# Shaping a nanobody against kinesin light chain

The starting design is a 114-residue nanobody that rests against a mostly helical surface of kinesin light chain from Xylariales, possibly a single domain of that protein.

Target: MFNLARTYLHIGEHEKSYELLEVVLENKTRFFGTEHPDALMMMNKMGMNLCAQRVRLDDTERLVSAALRIRKRILGEEHAYALWSVNDLSKVYCEFGRYQEAVEMLEEAVSIVRRTLGETHGSIVHGVCARSLVAVRF

Starting nanobody: QVQLVESGGGLVQAGGSLRLSCAASGSISDSLSTGWYRQAPGKQRELVAAILILGTIKYADSVKGRFTLSRDNAKNTVYLQMNSLKPEDTAVYYCNVRLYGDYWGQGTQVTVSS

The predicted pose of the binder on its target:
Amino acid sequence: MFNLARTYLHIGEHEKSYELLEVVLENKTRFFGTEHPDALMMMNKMGMNLCAQRVRLDDTERLVSAALRIRKRILGEEHAYALWSVNDLSKVYCEFGRYQEAVEMLEEAVSIVRRTLGETHGSIVHGVCARSLVAVRF
Amino acid sequence: QVQLVESGGGLVQAGGSLRLSCAASGSISDSLSTGWYRQAPGKQRELVAAILILGTIKYADSVKGRFTLSRDNAKNTVYLQMNSLKPEDTAVYYCNVRLYGDYWGQGTQVTVSS
């Protein structure tokens, strides 16, 4: 099932791929639990794939937001994986023209990084949505 | 913690219909999976139908075309319309919601007499 989903993506059968990946995700959450790192990574990856194709905007936001909410709850908002999810969600907002929401999330994440995690994680958060950041600063 | 309350079970003649409802104490719109499982005496719990996170609805082969799963997010309620019921559909039906955890209702008995 997983290999077939990858093949569908490679040949451009995106809807068939997503149907299989939904089933794979459901199976992972049933077997490993909803908080398992592999399930959360899969939610994020599925969302970013939808985002890259500019389709199913509400579903894209839902998947990436779910991963972020769970990571914040179990790891804390200062944890690197939670901040990676913030970065990914801000990219989603930028791709869909929701620049103010992206800026708000990024500014909060930068504040957290400066206080607690140092410059390395700051660079990860800073490197997103140049178009939105330019528009806000000017 | 999400609490799930099932209703709508009971005794029905073969060929009849029932509609199961499952009311959740909180929002289920962001669930990874929402649906119904069933367990007949002496058998393992099996999937009946589930709505997945991107909206795909998965049905067991044995109920395809007879059962319809739906969800009302405003009421935090999921429904299973069961038509053309058969004696082999007799089981305890459990509502299941997978969110931040895995939540189950207490179950409702469906009995189909021949």

All structures and binding effects here are inferred by computation, not observed. Numbering is sequential along each chain and follows no antibody scheme.

The binder's CDR2 loop gathers around target Glu22, with hydrogen bonds from Leu54, Gly55 and Thr56. CDR1 touches target Thr29, Thr34, Met43 and Arg62, while CDR3 reaches from target Glu26 to Arg69 and Ile70. Each candidate is made from the baseline, the best design so far, and compared with it.

## 1. T56R + G101L

Binder Thr56 hydrogen-bonds to target Glu22, and Gly101 grazes target Thr34. Is T56R + G101L likely to strengthen binding?

No, it probably weakens it greatly, and the baseline stays. No reliable pose emerges. Arginine could attract glutamate, but may be too long to replace threonine's close hydrogen bond. Either substitution could be responsible.

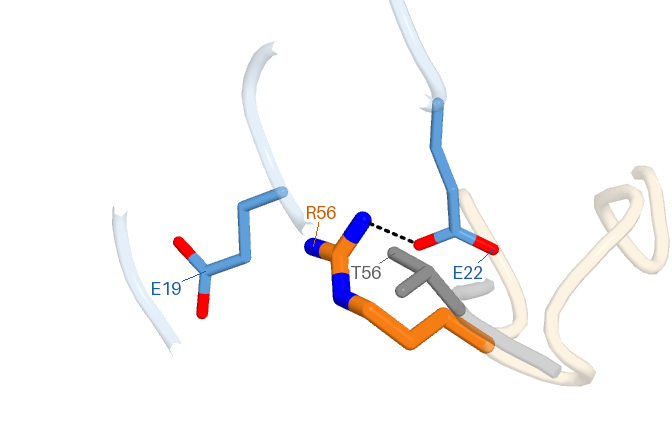
T56R beside target Glu19 and Glu22, with the old side chain gray, the new one orange and target residues blue. Dashes in these pictures mark polar contacts in a single prediction; the description keeps to bonds found in a majority of the models.

## 2. D30N + Y100G

Binder Asp30 rests on target Arg62. Tyr100 hydrogen-bonds to target Thr34 and Arg69 and touches Ile70. Does D30N + Y100G strengthen the binder's hold?

No, predicted binding stays roughly where it was, and neither substitution is kept. Asn30 still meets target Arg62, while Gly100 trades the tyrosine's contacts for a backbone hydrogen bond to target Arg73. The ring appears dispensable.

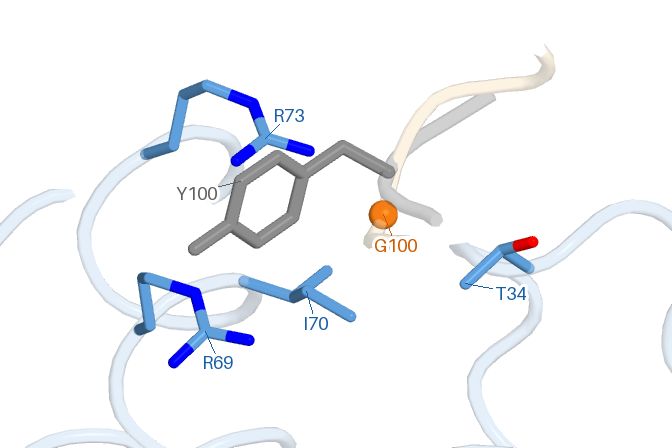
Y100G with target Thr34, Arg69, Ile70 and Arg73.

## 3. I53R + R98K

Binder Ile53 lies against target Leu63. Arg98 forms a salt bridge with target Glu26 and touches Thr29, Arg30 and Thr34. How does I53R + R98K affect binding strength?

Predicted strength falls sharply, so the baseline stands. The binder cannot be placed with confidence. Arg53 may bring unwelcome charge near target Leu63 and Arg62, though the lysine's effect cannot be separated.

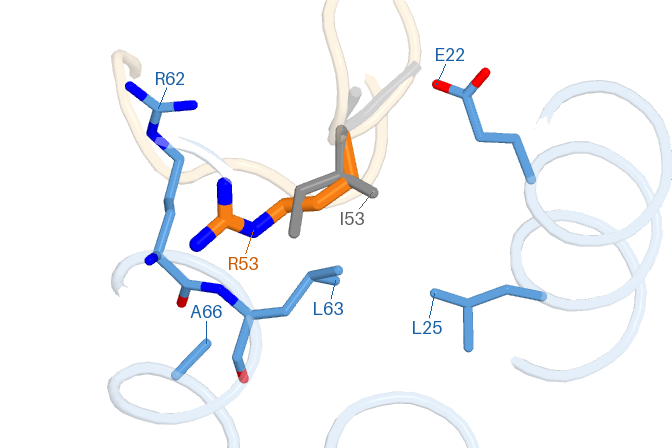
I53R, overlaid on the baseline pose, with target Glu22, Leu25, Arg62, Leu63 and Ala66.

## 4. L54Q + Y100H

Binder Leu54 nestles among target Glu22, Leu50, Arg56 and Asp59, and Tyr100 leans on target Arg69 and Ile70. Will L54Q + Y100H bind worse?

Yes, it is predicted to bind far worse and is dropped. There is no dependable pose to inspect. Polar glutamine may pack poorly where leucine sits, but histidine could also contribute.

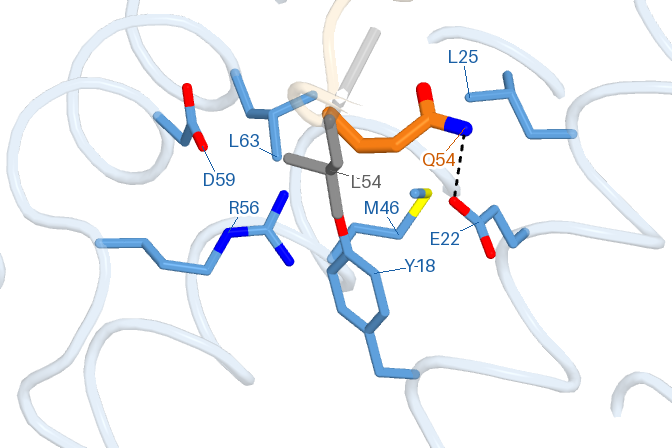
L54Q with target Tyr18, Glu22, Met46, Arg56 and Asp59.

## 5. L99G + Y100A

Binder Leu99 only brushes target Thr34, while Tyr100 engages target Thr34, Arg69 and Ile70. Is L99G + Y100A likely to strengthen binding?

Yes, it is predicted to, and this becomes the baseline. Gly99 lightly touches target Thr34 and Ile70, and Ala100's backbone bonds to target Arg73. Candidate 2 makes that bond without benefit, so the contacts leave the gain unexplained. Smaller side chains may let the loop settle differently.

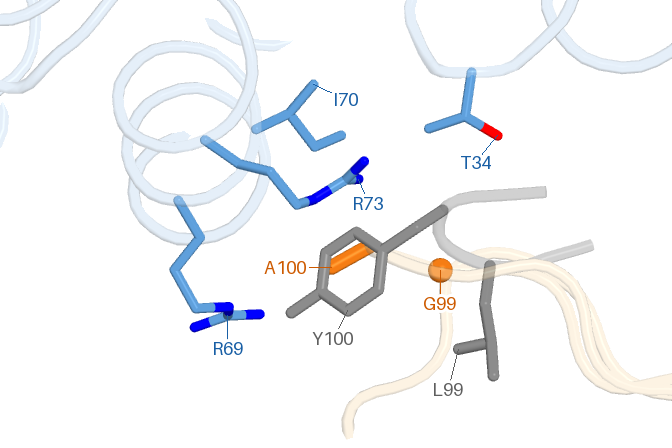
L99G + Y100A with target Thr34, Arg69, Ile70 and Arg73.

## 6. S33N + G55T

Binder Ser33 hydrogen-bonds to target Glu26, and Gly55's backbone to target Glu22. Does S33N + G55T tighten the hold?

No, predicted binding gets weaker, and the baseline remains. No convincing pose is found. Both replacements are larger, and threonine restricts the backbone more than glycine, so either might disturb these bonds.

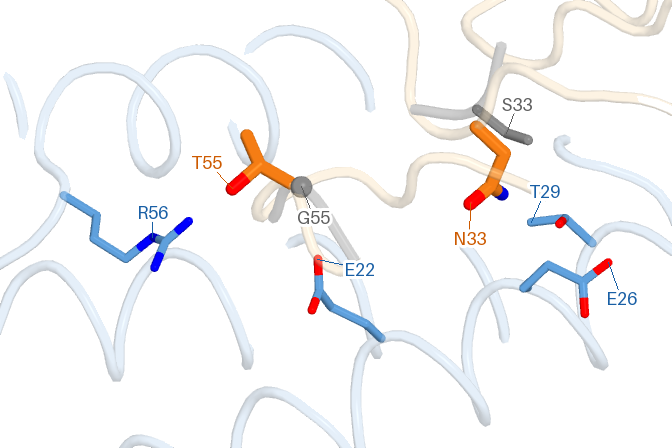
S33N + G55T with target Glu22, Glu26, Thr29 and Arg56.

## 7. R98H

Binder Arg98 pairs with target Glu26 and lies against Thr29 and Arg30. What does R98H do to binding strength?

Computed strength increases, and R98H is carried forward. His98 gives up the salt bridge, keeps the packing and hydrogen-bonds to target Thr29. Binder Ser33 and Asn96 gain hydrogen bonds to target Arg30, and Leu54 gains contact with target Leu50. A compact, mostly neutral side chain probably avoids repelling Arg30 and leaves room for other partners.

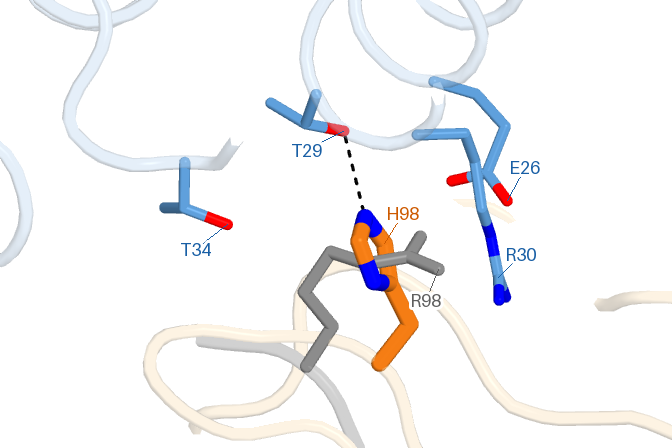
R98H with target Glu26, Thr29, Arg30 and Thr34.

## 8. N96Y

Binder Asn96 hydrogen-bonds to target Arg30. Is the N96Y variant going to bind worse?

Yes, it is expected to, so asparagine stays. Tyr96 bonds to and presses against target Arg30, but that arginine loses its hydrogen bond with binder Ser33, its packing with Tyr37 and its salt bridge with Asp102. The bulky ring seems to displace a network worth more than its own contact.

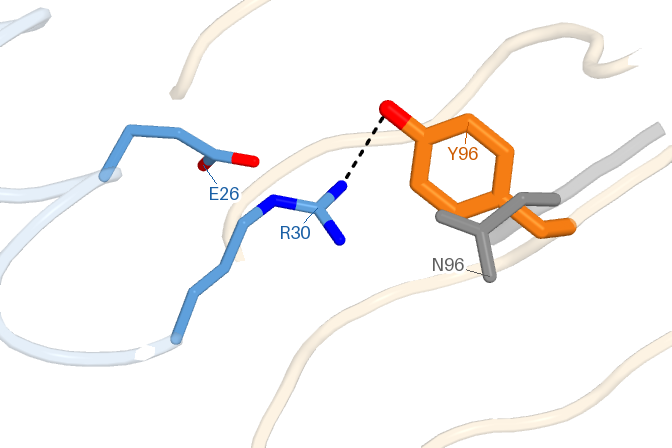
N96Y with target Glu26 and Arg30.

## 9. L52Q

Binder Leu52 covers target Glu22, Val23 and Glu26. Is L52Q likely to improve binding?

No, it probably weakens it severely, and leucine is retained. The variant has no trustworthy pose. Valine and the glutamates' carbon stems plausibly form a nonpolar patch that suits leucine better than an amide.

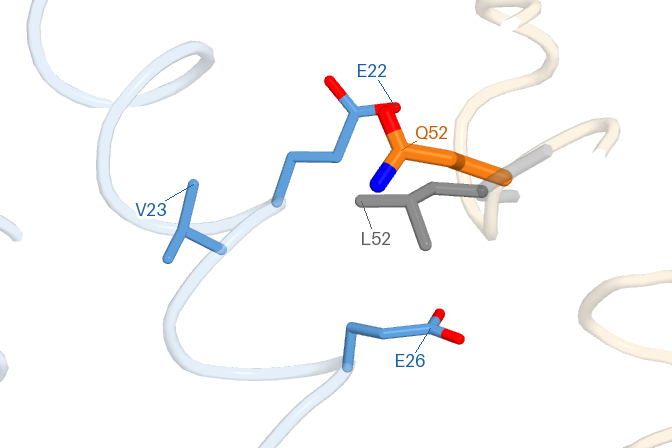
L52Q with target Glu22, Val23 and Glu26.

## 10. S29G + D30N

Binder Ser29 and Asp30 both skim target Arg62. Does S29G + D30N strengthen the grip?

No, modelled binding is about the same, and the baseline holds. Gly29 gains a backbone hydrogen bond to target Arg62, while Asn30 remains in faint contact. These side chains appear to contribute little.

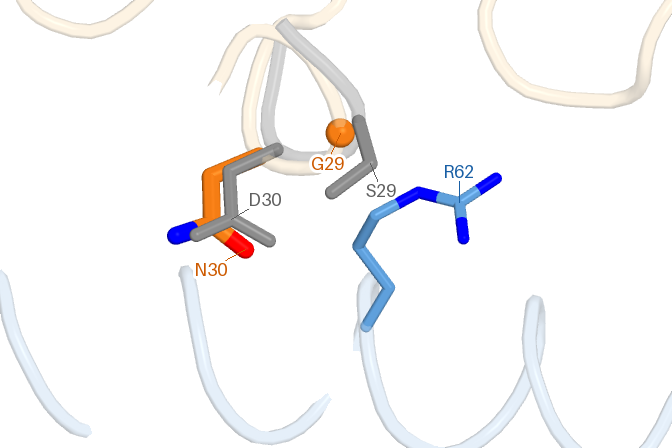
S29G + D30N with target Arg62.

## 11. L54Q

Binder Leu54 contacts target Tyr18, Glu22, Leu50 and Asp59, and its backbone bonds to Glu22 and Arg56. What is the impact of L54Q alone?

Predicted binding strength drops steeply, and the substitution is discarded. No clear pose emerges. Losing leucine's nonpolar packing is the likely cause, and could by itself account for candidate 4.

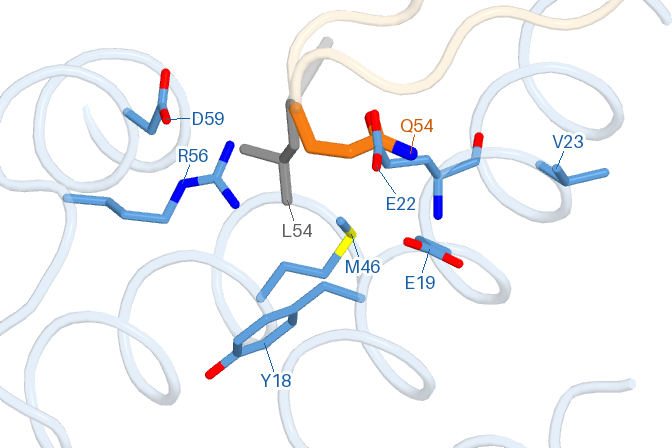
L54Q, overlaid on the baseline pose, with target Tyr18, Glu22, Met46, Arg56 and Asp59.

## 12. H98E + A100T

Binder His98 bonds to target Thr29 and touches Arg30, while Ala100 now just grazes target Thr34. Will H98E + A100T bind worse?

Yes, far worse by prediction, leaving the baseline unchanged. Its placement is uncertain. Glutamate might attract target Arg30 yet be repelled by target Glu26, although threonine may share the blame.

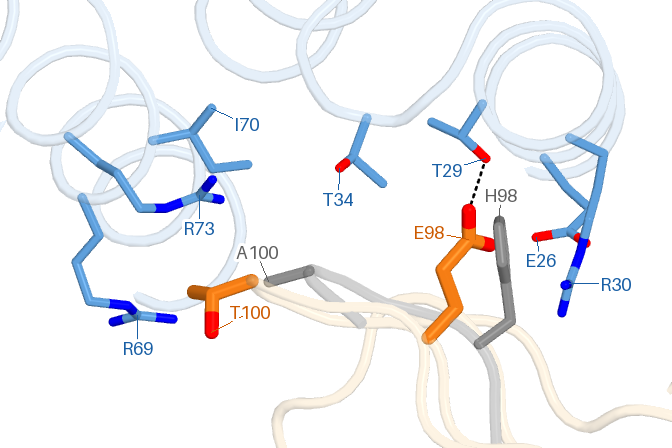
H98E + A100T with target Glu26, Thr29, Arg30, Thr34 and Ile70.

## 13. L32F + S33G

Binder Leu32 sits on target Thr29 and Met43, and Ser33 bonds to target Glu26 and Arg30. Is L32F + S33G likely to strengthen binding?

No, it probably weakens it, and neither is kept. Phe32 additionally reaches target Leu25, Glu26 and Thr34, and binder Leu54, Thr56 and His98 gain contacts. However, Gly33 loses both hydrogen bonds, Tyr37 leaves target Arg30, and Gly99 loses its backbone bond to target Thr34. These losses may outweigh the added packing.

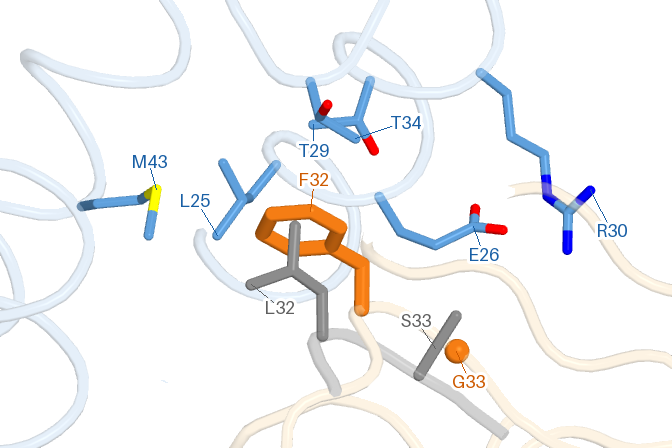
L32F + S33G with target Leu25, Glu26, Thr29, Arg30, Thr34 and Met43.

## 14. S31W

Binder Ser31 scarcely reaches target Arg62. Does S31W make the binder hold more firmly?

No, predicted binding hardly moves, so serine stays. Trp31 lies against target Arg62 and bonds to it through the backbone. Binder Asp30 and Ile53 gain contacts with target Ala66 and Arg62 respectively, but Asp102 loses its salt bridge to target Arg30. The changes may cancel.

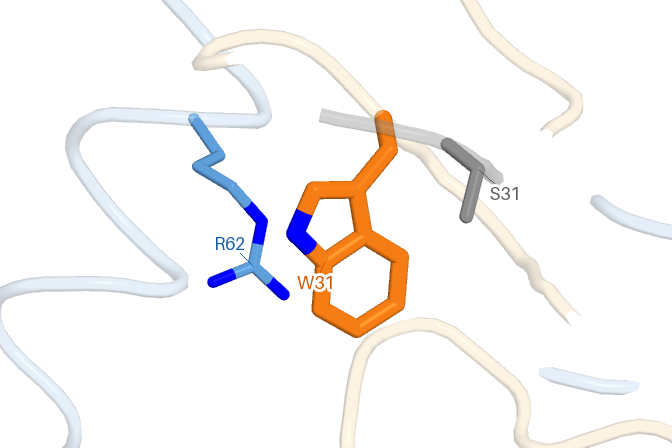
S31W with target Arg62.

## 15. I53A + A100L

Binder Ile53 touches target Leu63 and bonds through its backbone to Arg62. Ala100 brushes target Thr34. How does I53A + A100L change binding strength?

Predicted strength increases, making this the baseline. Ala53 keeps the backbone bond but leaves target Leu63, Leu100 meets target Ile70, and Leu54 adds target Met46. Either the new nonpolar contact or a better-seated CDR2 could explain the gain.

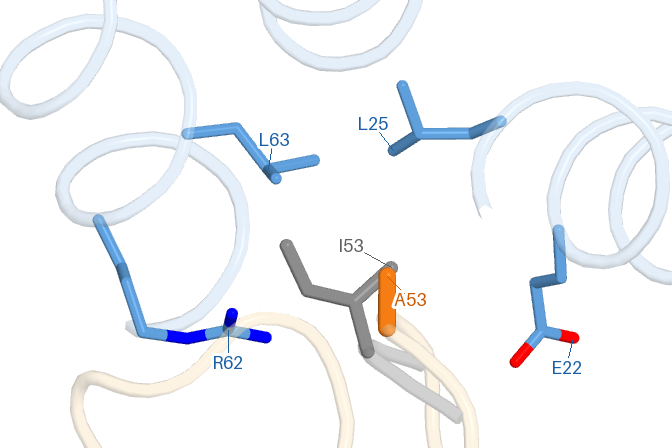
I53A with target Glu22, Leu25, Arg62 and Leu63.

## What the target wants from a binder

Candidate 15 is the best overall, carrying I53A + R98H + L99G + Y100L relative to the start. It is predicted to bind far better than the starting design, with moderate confidence in the modelled interface.

Final nanobody: QVQLVESGGGLVQAGGSLRLSCAASGSISDSLSTGWYRQAPGKQRELVAAILALGTIKYADSVKGRFTLSRDNAKNTVYLQMNSLKPEDTAVYYCNVHGLGDYWGQGTQVTVSS

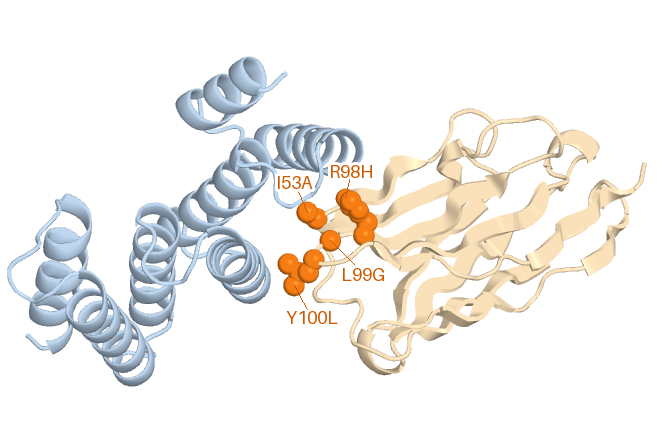
The final complex, with the target pale blue, the binder pale orange and side chains that differ from the start as orange spheres.

The predictions favor nonpolar leucines at binder positions 52 and 54, alongside hydrogen bonds from positions 54 to 56 to target Glu22. Around target Glu26, Thr29 and Arg30, they favor a compact, mostly neutral histidine at binder position 98, supported by Ser33, Tyr37, Asn96 and Asp102. Small residues at binder positions 53 and 99 and leucine at 100 also fit, though each is tested only in a pair.

They disfavor glutamine in place of either CDR2 leucine and bulk at position 96 that breaks up the network around target Arg30. Less certainly, they disfavor charge at position 98 and replacing binder Ser33. The substitutions tried at binder positions 29 to 31 bring no predicted gain, even when they add contacts.